Shaping a nanobody against an FMN-dependent NADH:quinone oxidoreductase

The target is an FMN-dependent NADH:quinone oxidoreductase from Bacillales: MKVLYINSNPKPLDQSFGLRLGRHFLNELSNQNENIEIETVNLYEENIPLIDADVLDAWGKLAAGLELSPSQVEKTTRMGEILEQFLSADMYVFNTPMWNLSYPPMLKAYIDNVVMAGKTFKYTENGPQGLLGEKTAVHIQSRGGVYSEGPAQSFEFTNGYLRGVMAFIGITDYHHVYTEGMAAAPDRAEDILDAARETASVLAKELVSAKRNA

The starting binder is a nanobody, numbered sequentially along its chain: QLQLQESGPGLVKPSETLSLTCTVSGGVFSHHFIYFSWIRQPPGKGLEWIGHINFRGSTNYNPSLENRVTISVDTSKNQFSLKLSSVTAADTAVYYCAREVFGPIFFPPSLYRGQGTLVTVSS

Co-folded model of the target and the binder:
Amino acid sequence: MKVLYINSNPKPLDQSFGLRLGRHFLNELSNQNENIEIETVNLYEENIPLIDADVLDAWGKLAAGLELSPSQVEKTTRMGEILEQFLSADMYVFNTPMWNLSYPPMLKAYIDNVVMAGKTFKYTENGPQGLLGEKTAVHIQSRGGVYSEGPAQSFEFTNGYLRGVMAFIGITDYHHVYTEGMAAAPDRAEDILDAARETASVLAKELVSAKRNA
Amino acid sequence: QLQLQESGPGLVKPSETLSLTCTVSGGVFSHHFIYFSWIRQPPGKGLEWIGHINFRGSTNYNPSLENRVTISVDTSKNQFSLKLSSVTAADTAVYYCAREVFGPIFFPPSLYRGQGTLVTVSS
């Protein structure tokens, strides 16, 4: 089983509850099955091309059979490589903090590279259909406030988006593991993280067991 | 200007292999966003997608035909080819080669098709 760990958090491991939670989950996967391959994508350290005017023009040129500029070749070749890497994995683990009620911008940039007609979804007479139906997605998240309940619940815009995009490309085996409220209760932050680690451990065991029994 | 030209025998005997080549000129051939396709239209019927290939040799085939289909690419000649084995009269059709550009959901789909060549399966 190949796992792609997509990290959108630029902080050091020891300065992020979310990264510590993600590391725990990956360690649990490896403890359950030593043959699991984990490949890491650090979105703030790697070249993740944006869909910009240069790239939009490149698609137009390709459609017309025209030559690309050197910059367009570089960007679209890299976008192709990102998509090939994405398609090669069986499980996706997205590690995301919540920034301003949403994702860090580099996660959106990455998503723009992997939602592609003919590769991750296709058009049919009944509308778009996802192509990745046998894959699994896990959303690992840290958030300083409490968004799972109470008055801030209506401001949770992260899980719905990622779940929706995964479903659009055919990934309905989607799981969300989060740690939250550490900013409001810093003296309890380690206990809060430990509870999230237990949830992550249970999920990791279930996901590995499901693959062995499939 | 971009041009796709089908070539190959117009008559194939039952149980033999249908073989066609498409030559692509006047456009980019080798790019990650480009796929090359074979499509056919049997007499009095709609278009049927056979399969496609990219410049690196990665293929996808119509499941109804995949047992009999091989698509290959020769980047040194800017050509791709179709082999369809064990043909019957049901495989009589106009065969088209095509060049597709794929992209994100908001980019219009692009397909450029050759003029087509009739292949008749008959003794």

All structures and binding outcomes described here are computed rather than measured.

The first trial makes two swaps in the binder's CDR3 loop, Phe106Arg + Phe107Ser, and predicted binding is far worse than at the start. Phe106 originally rests on target Ile51 and Leu56, and Phe107 on target Trp59 and Gly60. The variant cannot be placed reliably, perhaps because charged and small polar side chains cover this nonpolar surface poorly. The starting design remains the current lead.

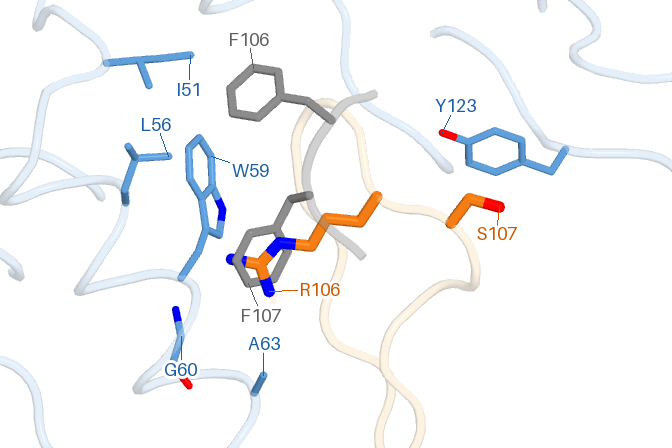
Phe106Arg + Phe107Ser is laid onto the earlier pose, with old side chains gray, new ones orange and target residues, including Ile51, Leu56 and Trp59, blue. The close-ups each come from a single predicted structure, whose polar contacts are dashed; the description keeps to bonds found in a majority of the models.

The binder with Val101Arg + Ile105Met, both in CDR3, should bind less avidly than the current lead. Arg101 keeps valine's contacts with target Leu62 and Ala63, and adds packing and a backbone hydrogen bond at target Trp59. Met105, like isoleucine, touches target Phe121, Tyr123 and Phe168. Although binder His32 leaves target Thr77, the contacts do not clearly explain the decline.

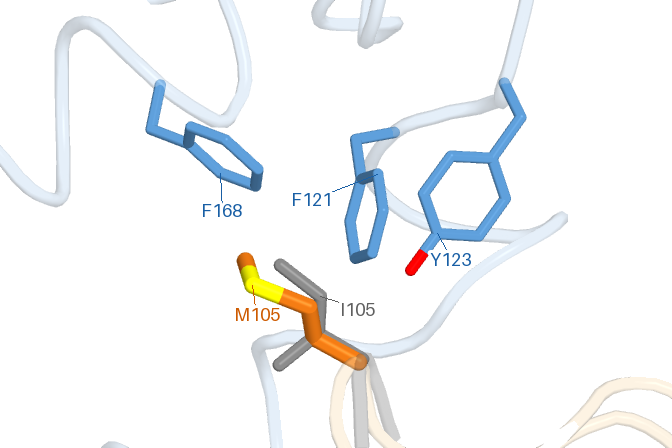
Ile105Met is shown with target Phe121, Tyr123 and Phe168.

Once Arg99Lys + Phe106Tyr is introduced into CDR3, the modelled interaction weakens sharply, and no dependable pose emerges. Arg99 normally hydrogen-bonds to the backbone of target Leu62. The shorter lysine may miss that bond, or tyrosine's hydroxyl may sit poorly against target Ile51 and Leu56.

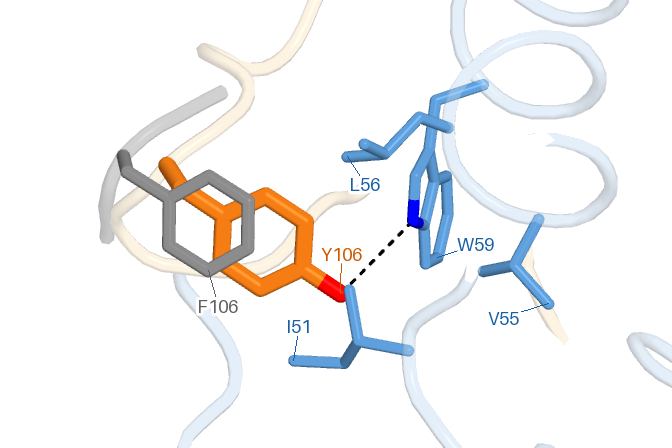
Phe106Tyr is shown with target Ile51, Val55, Leu56 and Trp59.

Versus the current lead, Arg99Leu + Gly103Leu is predicted to bind far worse, with its placement uncertain. Leucine's side chain cannot replace arginine's hydrogen bond. Gly103, also in CDR3, pairs backbone to backbone with target Ala117, a close approach that may leave little room for a side chain.

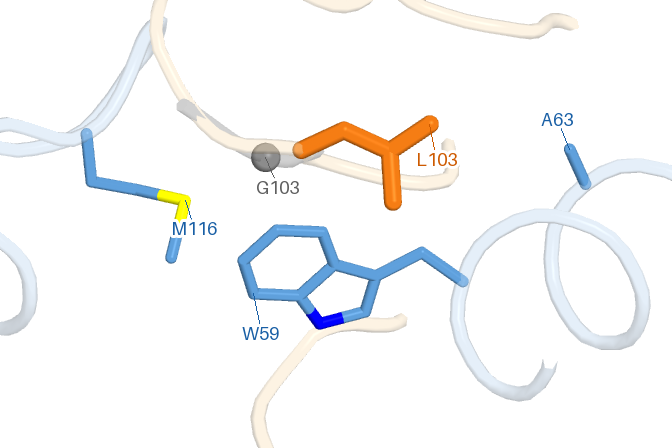
Gly103Leu is shown with target Trp59, Ala63 and Met116.

With Val28Tyr + Phe33Tyr in CDR1, the binder should bind about as avidly as the current lead. Tyr28 keeps valine's contact with target Leu62, reaches target Glu67 and Leu68, and hydrogen-bonds to the latter's backbone. Tyr33 adds target Met116 to its partners Trp59, Leu62 and Thr76. The extra contacts bring no clear advantage, and neither swap is kept.

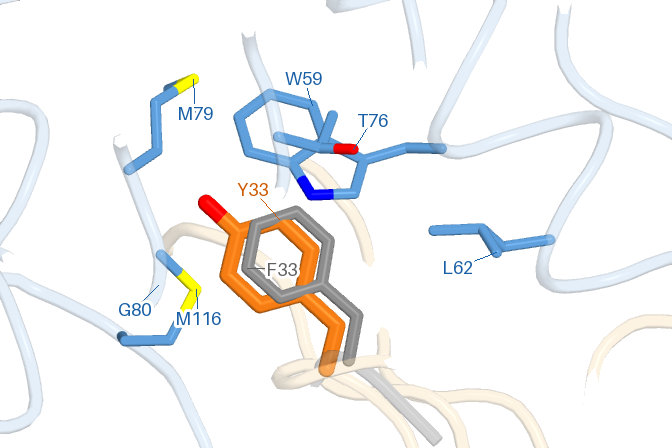
Phe33Tyr is shown with target Trp59, Leu62, Thr76 and Met116.

Once Val28Tyr + Gly103Ile is introduced, the predicted interaction weakens greatly and the pose becomes unreliable. Since Tyr28 is tolerated in the preceding trial, suspicion falls on the branched isoleucine, which may disrupt the backbone pairing with target Ala117.

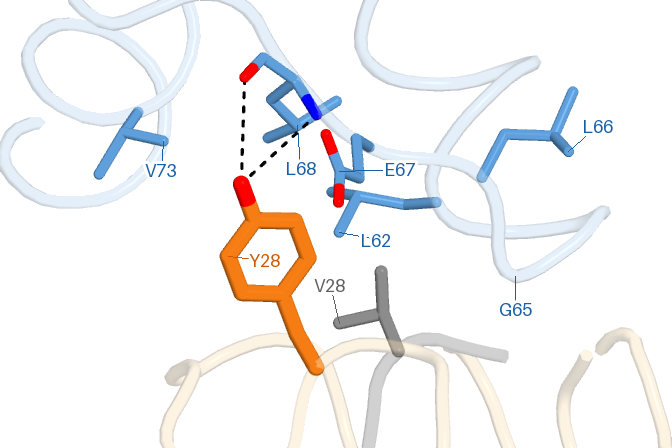
Val28Tyr is shown with target Leu62, Glu67 and Leu68.

Compared with the current lead, the CDR1 pair His31Phe + Phe33His is expected to bind far worse. No trustworthy complex results, but either change could be costly. Phenylalanine's ring cannot reproduce the hydrogen bond from His31 to target Thr76, while histidine at 33 offers target Trp59 and Leu62 a smaller, more polar ring.

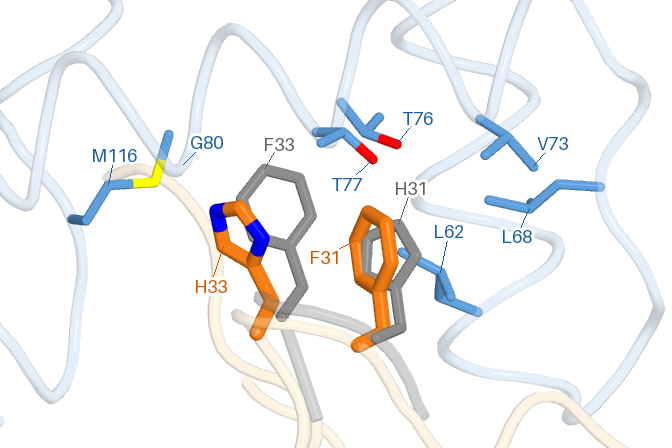
His31Phe + Phe33His is shown with target Leu62, Thr76 and Met116.

The binder with Ile34Phe + Ile105Val should bind less avidly than the current lead. In CDR1, Phe34 settles against target Leu62, which isoleucine only grazes. Val105 retains the contacts with target Phe121, Tyr123 and Phe168, while binder Val101 loses target Ala63. The smaller side chain at 105 may fill its aromatic site less fully, though the swaps' effects cannot be separated.

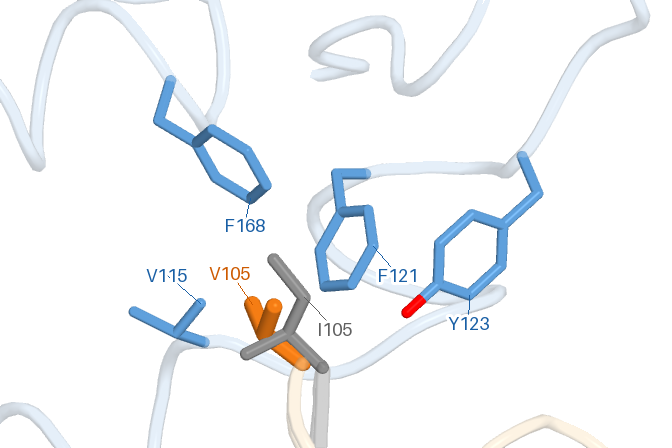
Ile105Val is shown with target Val115, Phe121, Tyr123 and Phe168.

Once Phe102Leu + Pro104Leu enters CDR3, the computed interaction strengthens. Leu102 keeps phenylalanine's contact with target Lys119, adds target Gly118 and hydrogen-bonds through its backbone to target Trp59. Leu104 retains proline's contacts with target Trp59 and Met116 and extends to target Ile51. Elsewhere, binder Asn60 gains a hydrogen bond to target Lys119, and binder His32 loses one to target Glu84. Together the leucines may let the loop fit the nonpolar surface more closely. Both are carried forward in the current lead.

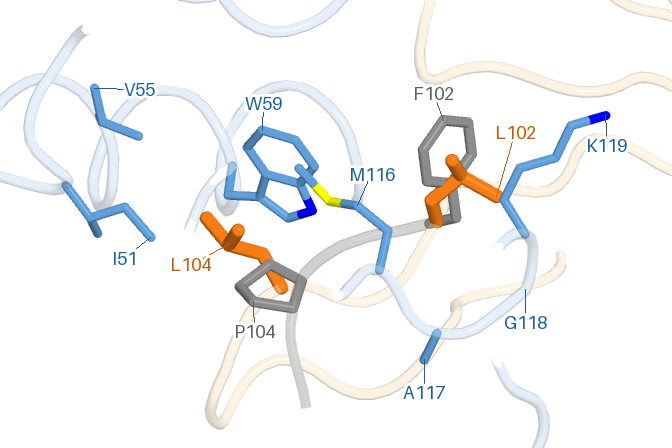
Phe102Leu + Pro104Leu is shown with target Ile51, Trp59, Met116 and Lys119.

Versus the current lead, Leu102Arg + Leu104Ile is predicted to bind far worse, without a credible pose. Arginine may be repelled by target Lys119, and isoleucine, which branches nearer the backbone, may not reproduce leucine's fit against target Ile51, Trp59 and Met116.

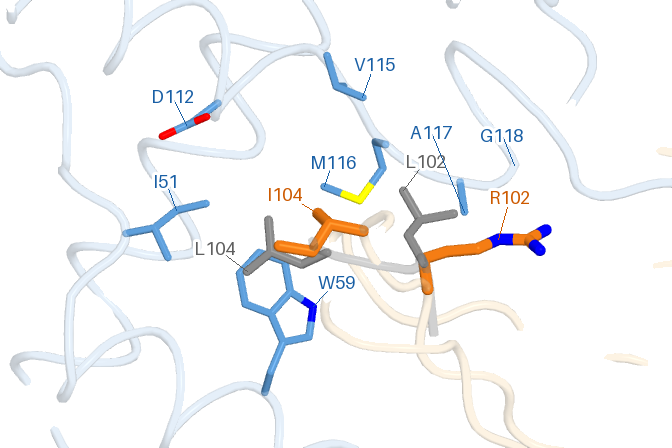
Leu102Arg + Leu104Ile is shown with target Ile51, Trp59, Met116 and Gly118.

The binder with Gly27Val + Gly103Gln should bind far less avidly than the current lead, and its position on the target is unresolved. Gly27 in CDR1 merely brushes target Gly65, whereas Gly103 holds the backbone bond to target Ala117. The leucine and isoleucine trials also point toward position 103, although none changes it alone.

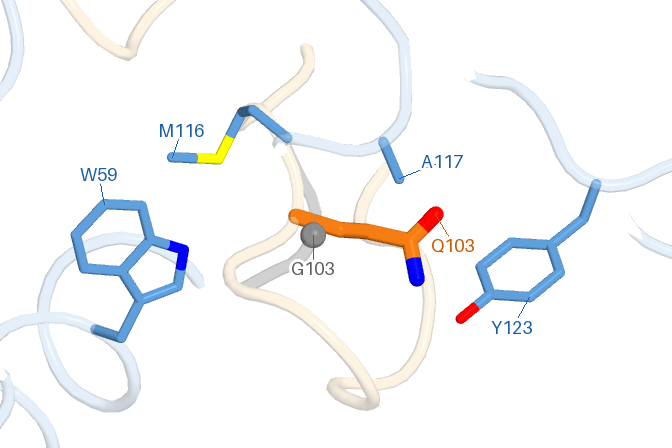
Gly103Gln is shown with target Trp59, Met116, Ala117 and Tyr123.

Once His32Tyr + Phe107Gly is introduced, the modelled interaction strengthens. His32 touches target Gly80, but the larger tyrosine lies along that helix, across Thr77, Gly80, Glu81 and Glu84. Gly107 gives up the ring's contacts with target Leu56, Trp59 and Gly60 and only skims target Ala117 and Tyr123. Meanwhile binder Phe106 leaves target Leu56 and hydrogen-bonds through its backbone to target Tyr123, and binder Ser58 bonds to target Lys119. Broader helix coverage, a rearranged CDR3 or both may account for the gain. Both swaps join the current lead.

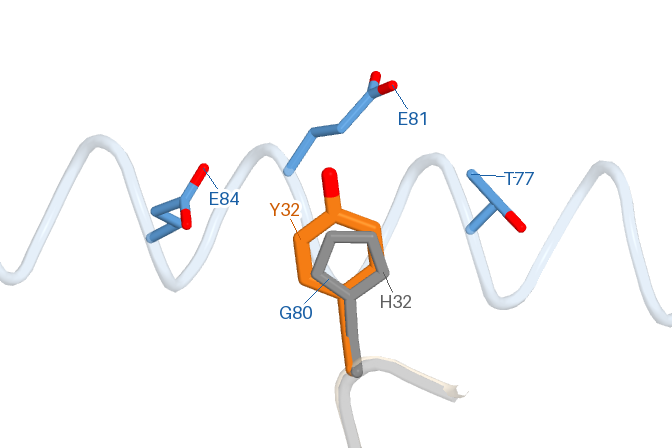
His32Tyr is shown with target Thr77, Gly80, Glu81 and Glu84.

Against the current lead, Val28Ile + Thr59Ala is expected to bind about equally well. Either side chain at 28 only grazes the target around Gly65 to Glu67, and Ala59 in CDR2 loses just a faint contact with target Lys119. Both side chains appear peripheral, and the swaps are dropped.

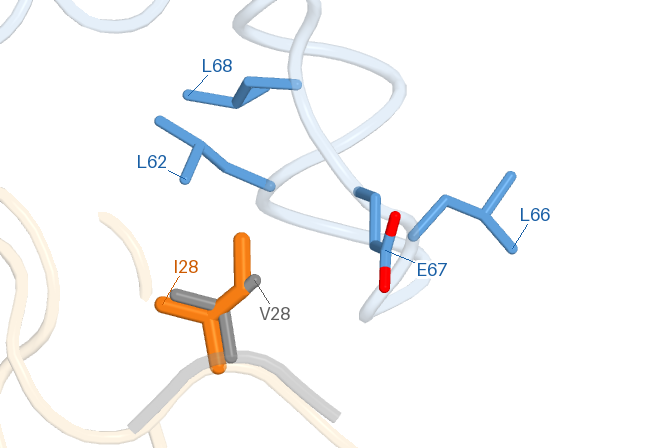
Val28Ile is shown with target Leu62, Leu66, Glu67 and Leu68.

The binder with Phe106Tyr alone should bind less avidly than the current lead. Phe106 now lies against target Phe121 and Phe168, the site that binder Ile105 occupies in the starting design. Tyrosine keeps the backbone bond to target Tyr123 and the contact with Phe168 but loses Phe121, suggesting that this aromatic site accommodates a hydroxyl poorly.

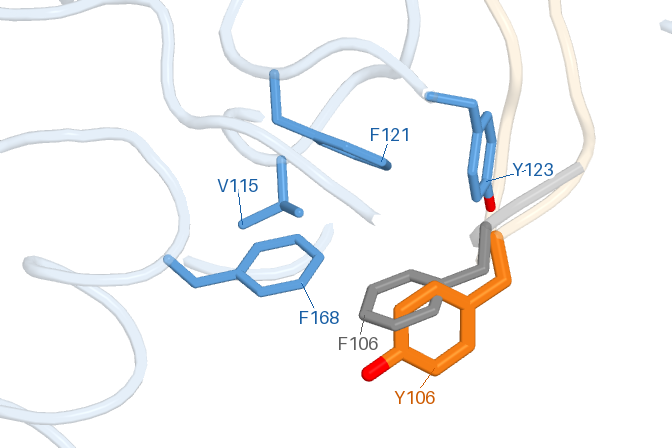
Phe106Tyr is shown with target Val115, Phe121, Tyr123 and Phe168.

Once Arg56His + Ile105Tyr is introduced, the predicted interaction weakens greatly. Arg56 in CDR2 forms a salt bridge with target Glu84, whereas the shorter, mostly neutral histidine makes no lasting contact. Tyr105 trades target Ile51 for Leu56. Binder Asn54 picks up a hydrogen bond to target Glu84, but the lost charge pair remains a plausible cause, alongside the added bulk at 105.

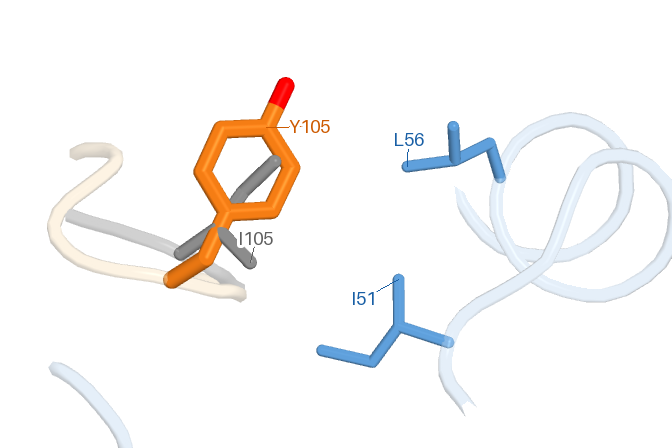
Ile105Tyr is shown with target Ile51 and Leu56.

Versus the current lead, Phe36Trp is predicted to bind better. Neither ring at this CDR1 position touches the target consistently, and some packing elsewhere disappears, including that of binder Phe33 against target Leu83. The contacts do not explain the gain, though the larger ring might support the binding loops from within. The swap is kept.

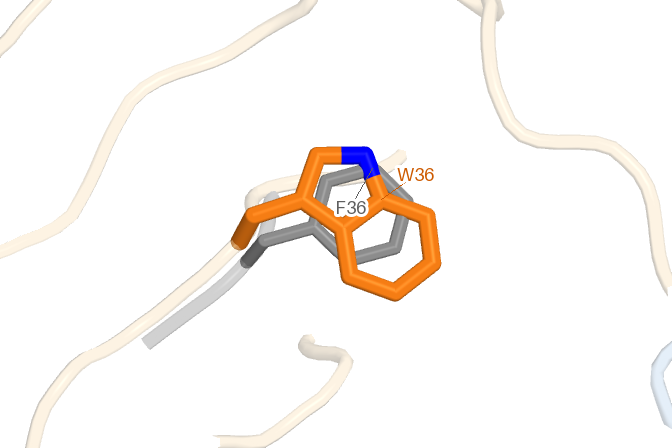
Phe36Trp is shown with no target residue close enough to be drawn.

The binder with Arg99Ile + Leu102Trp should bind far less avidly than the current lead, and it finds no convincing pose. Isoleucine's side chain cannot hydrogen-bond to the backbone of target Leu62, and tryptophan may be too bulky for leucine's place beside target Gly118 and Lys119.

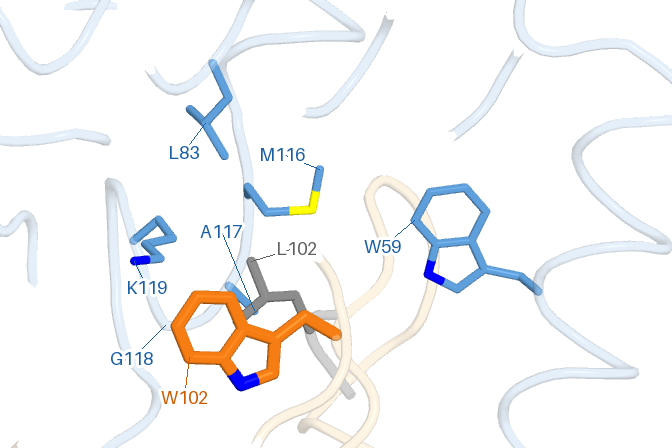
Leu102Trp is shown with target Trp59, Met116, Gly118 and Lys119.

The best design overall carries His32Tyr + Phe36Trp + Phe102Leu + Pro104Leu + Phe107Gly. It is predicted to bind far better than the start, and its interface is modelled with confidence.

Its sequence is: QLQLQESGPGLVKPSETLSLTCTVSGGVFSHYFIYWSWIRQPPGKGLEWIGHINFRGSTNYNPSLENRVTISVDTSKNQFSLKLSSVTAADTAVYYCAREVLGLIFGPPSLYRGQGTLVTVSS

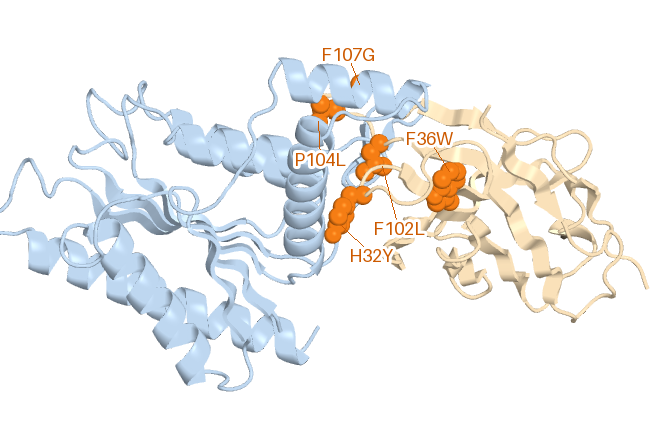
The whole complex shows the target in pale blue and the binder in pale orange, with side chains that differ from the start as orange spheres.

Against this target, the predictions favor a largely nonpolar CDR3 secured by backbone hydrogen bonds. Leucines at binder positions 102 and 104, introduced together, cover target Ile51, Trp59, Met116, Gly118 and Lys119, with binder Ile105 alongside. Phenylalanine at 106 suits target Phe121 and Phe168 better than tyrosine does. Binder Arg99 and Gly103 bond to the target backbone and appear worth preserving: every variant replacing either fares far worse, though always with a second swap present.

Beyond that loop, the predictions favor binder His31 bonded to target Thr76, binder Phe33 against target Trp59 and Met116, and binder Tyr32 along the target helix, the last tested only with glycine at 107. Tryptophan is preferred at 36 despite lacking steady contact. CDR2 supplies polar partners, with Arg56 meeting target Glu84, and Ser58 and Asn60 meeting target Lys119. The changes to avoid, judging mostly from paired swaps, are adding charge or polarity to the nonpolar CDR3 contacts, giving position 103 a bulky side chain, and removing the arginines at 56 and 99.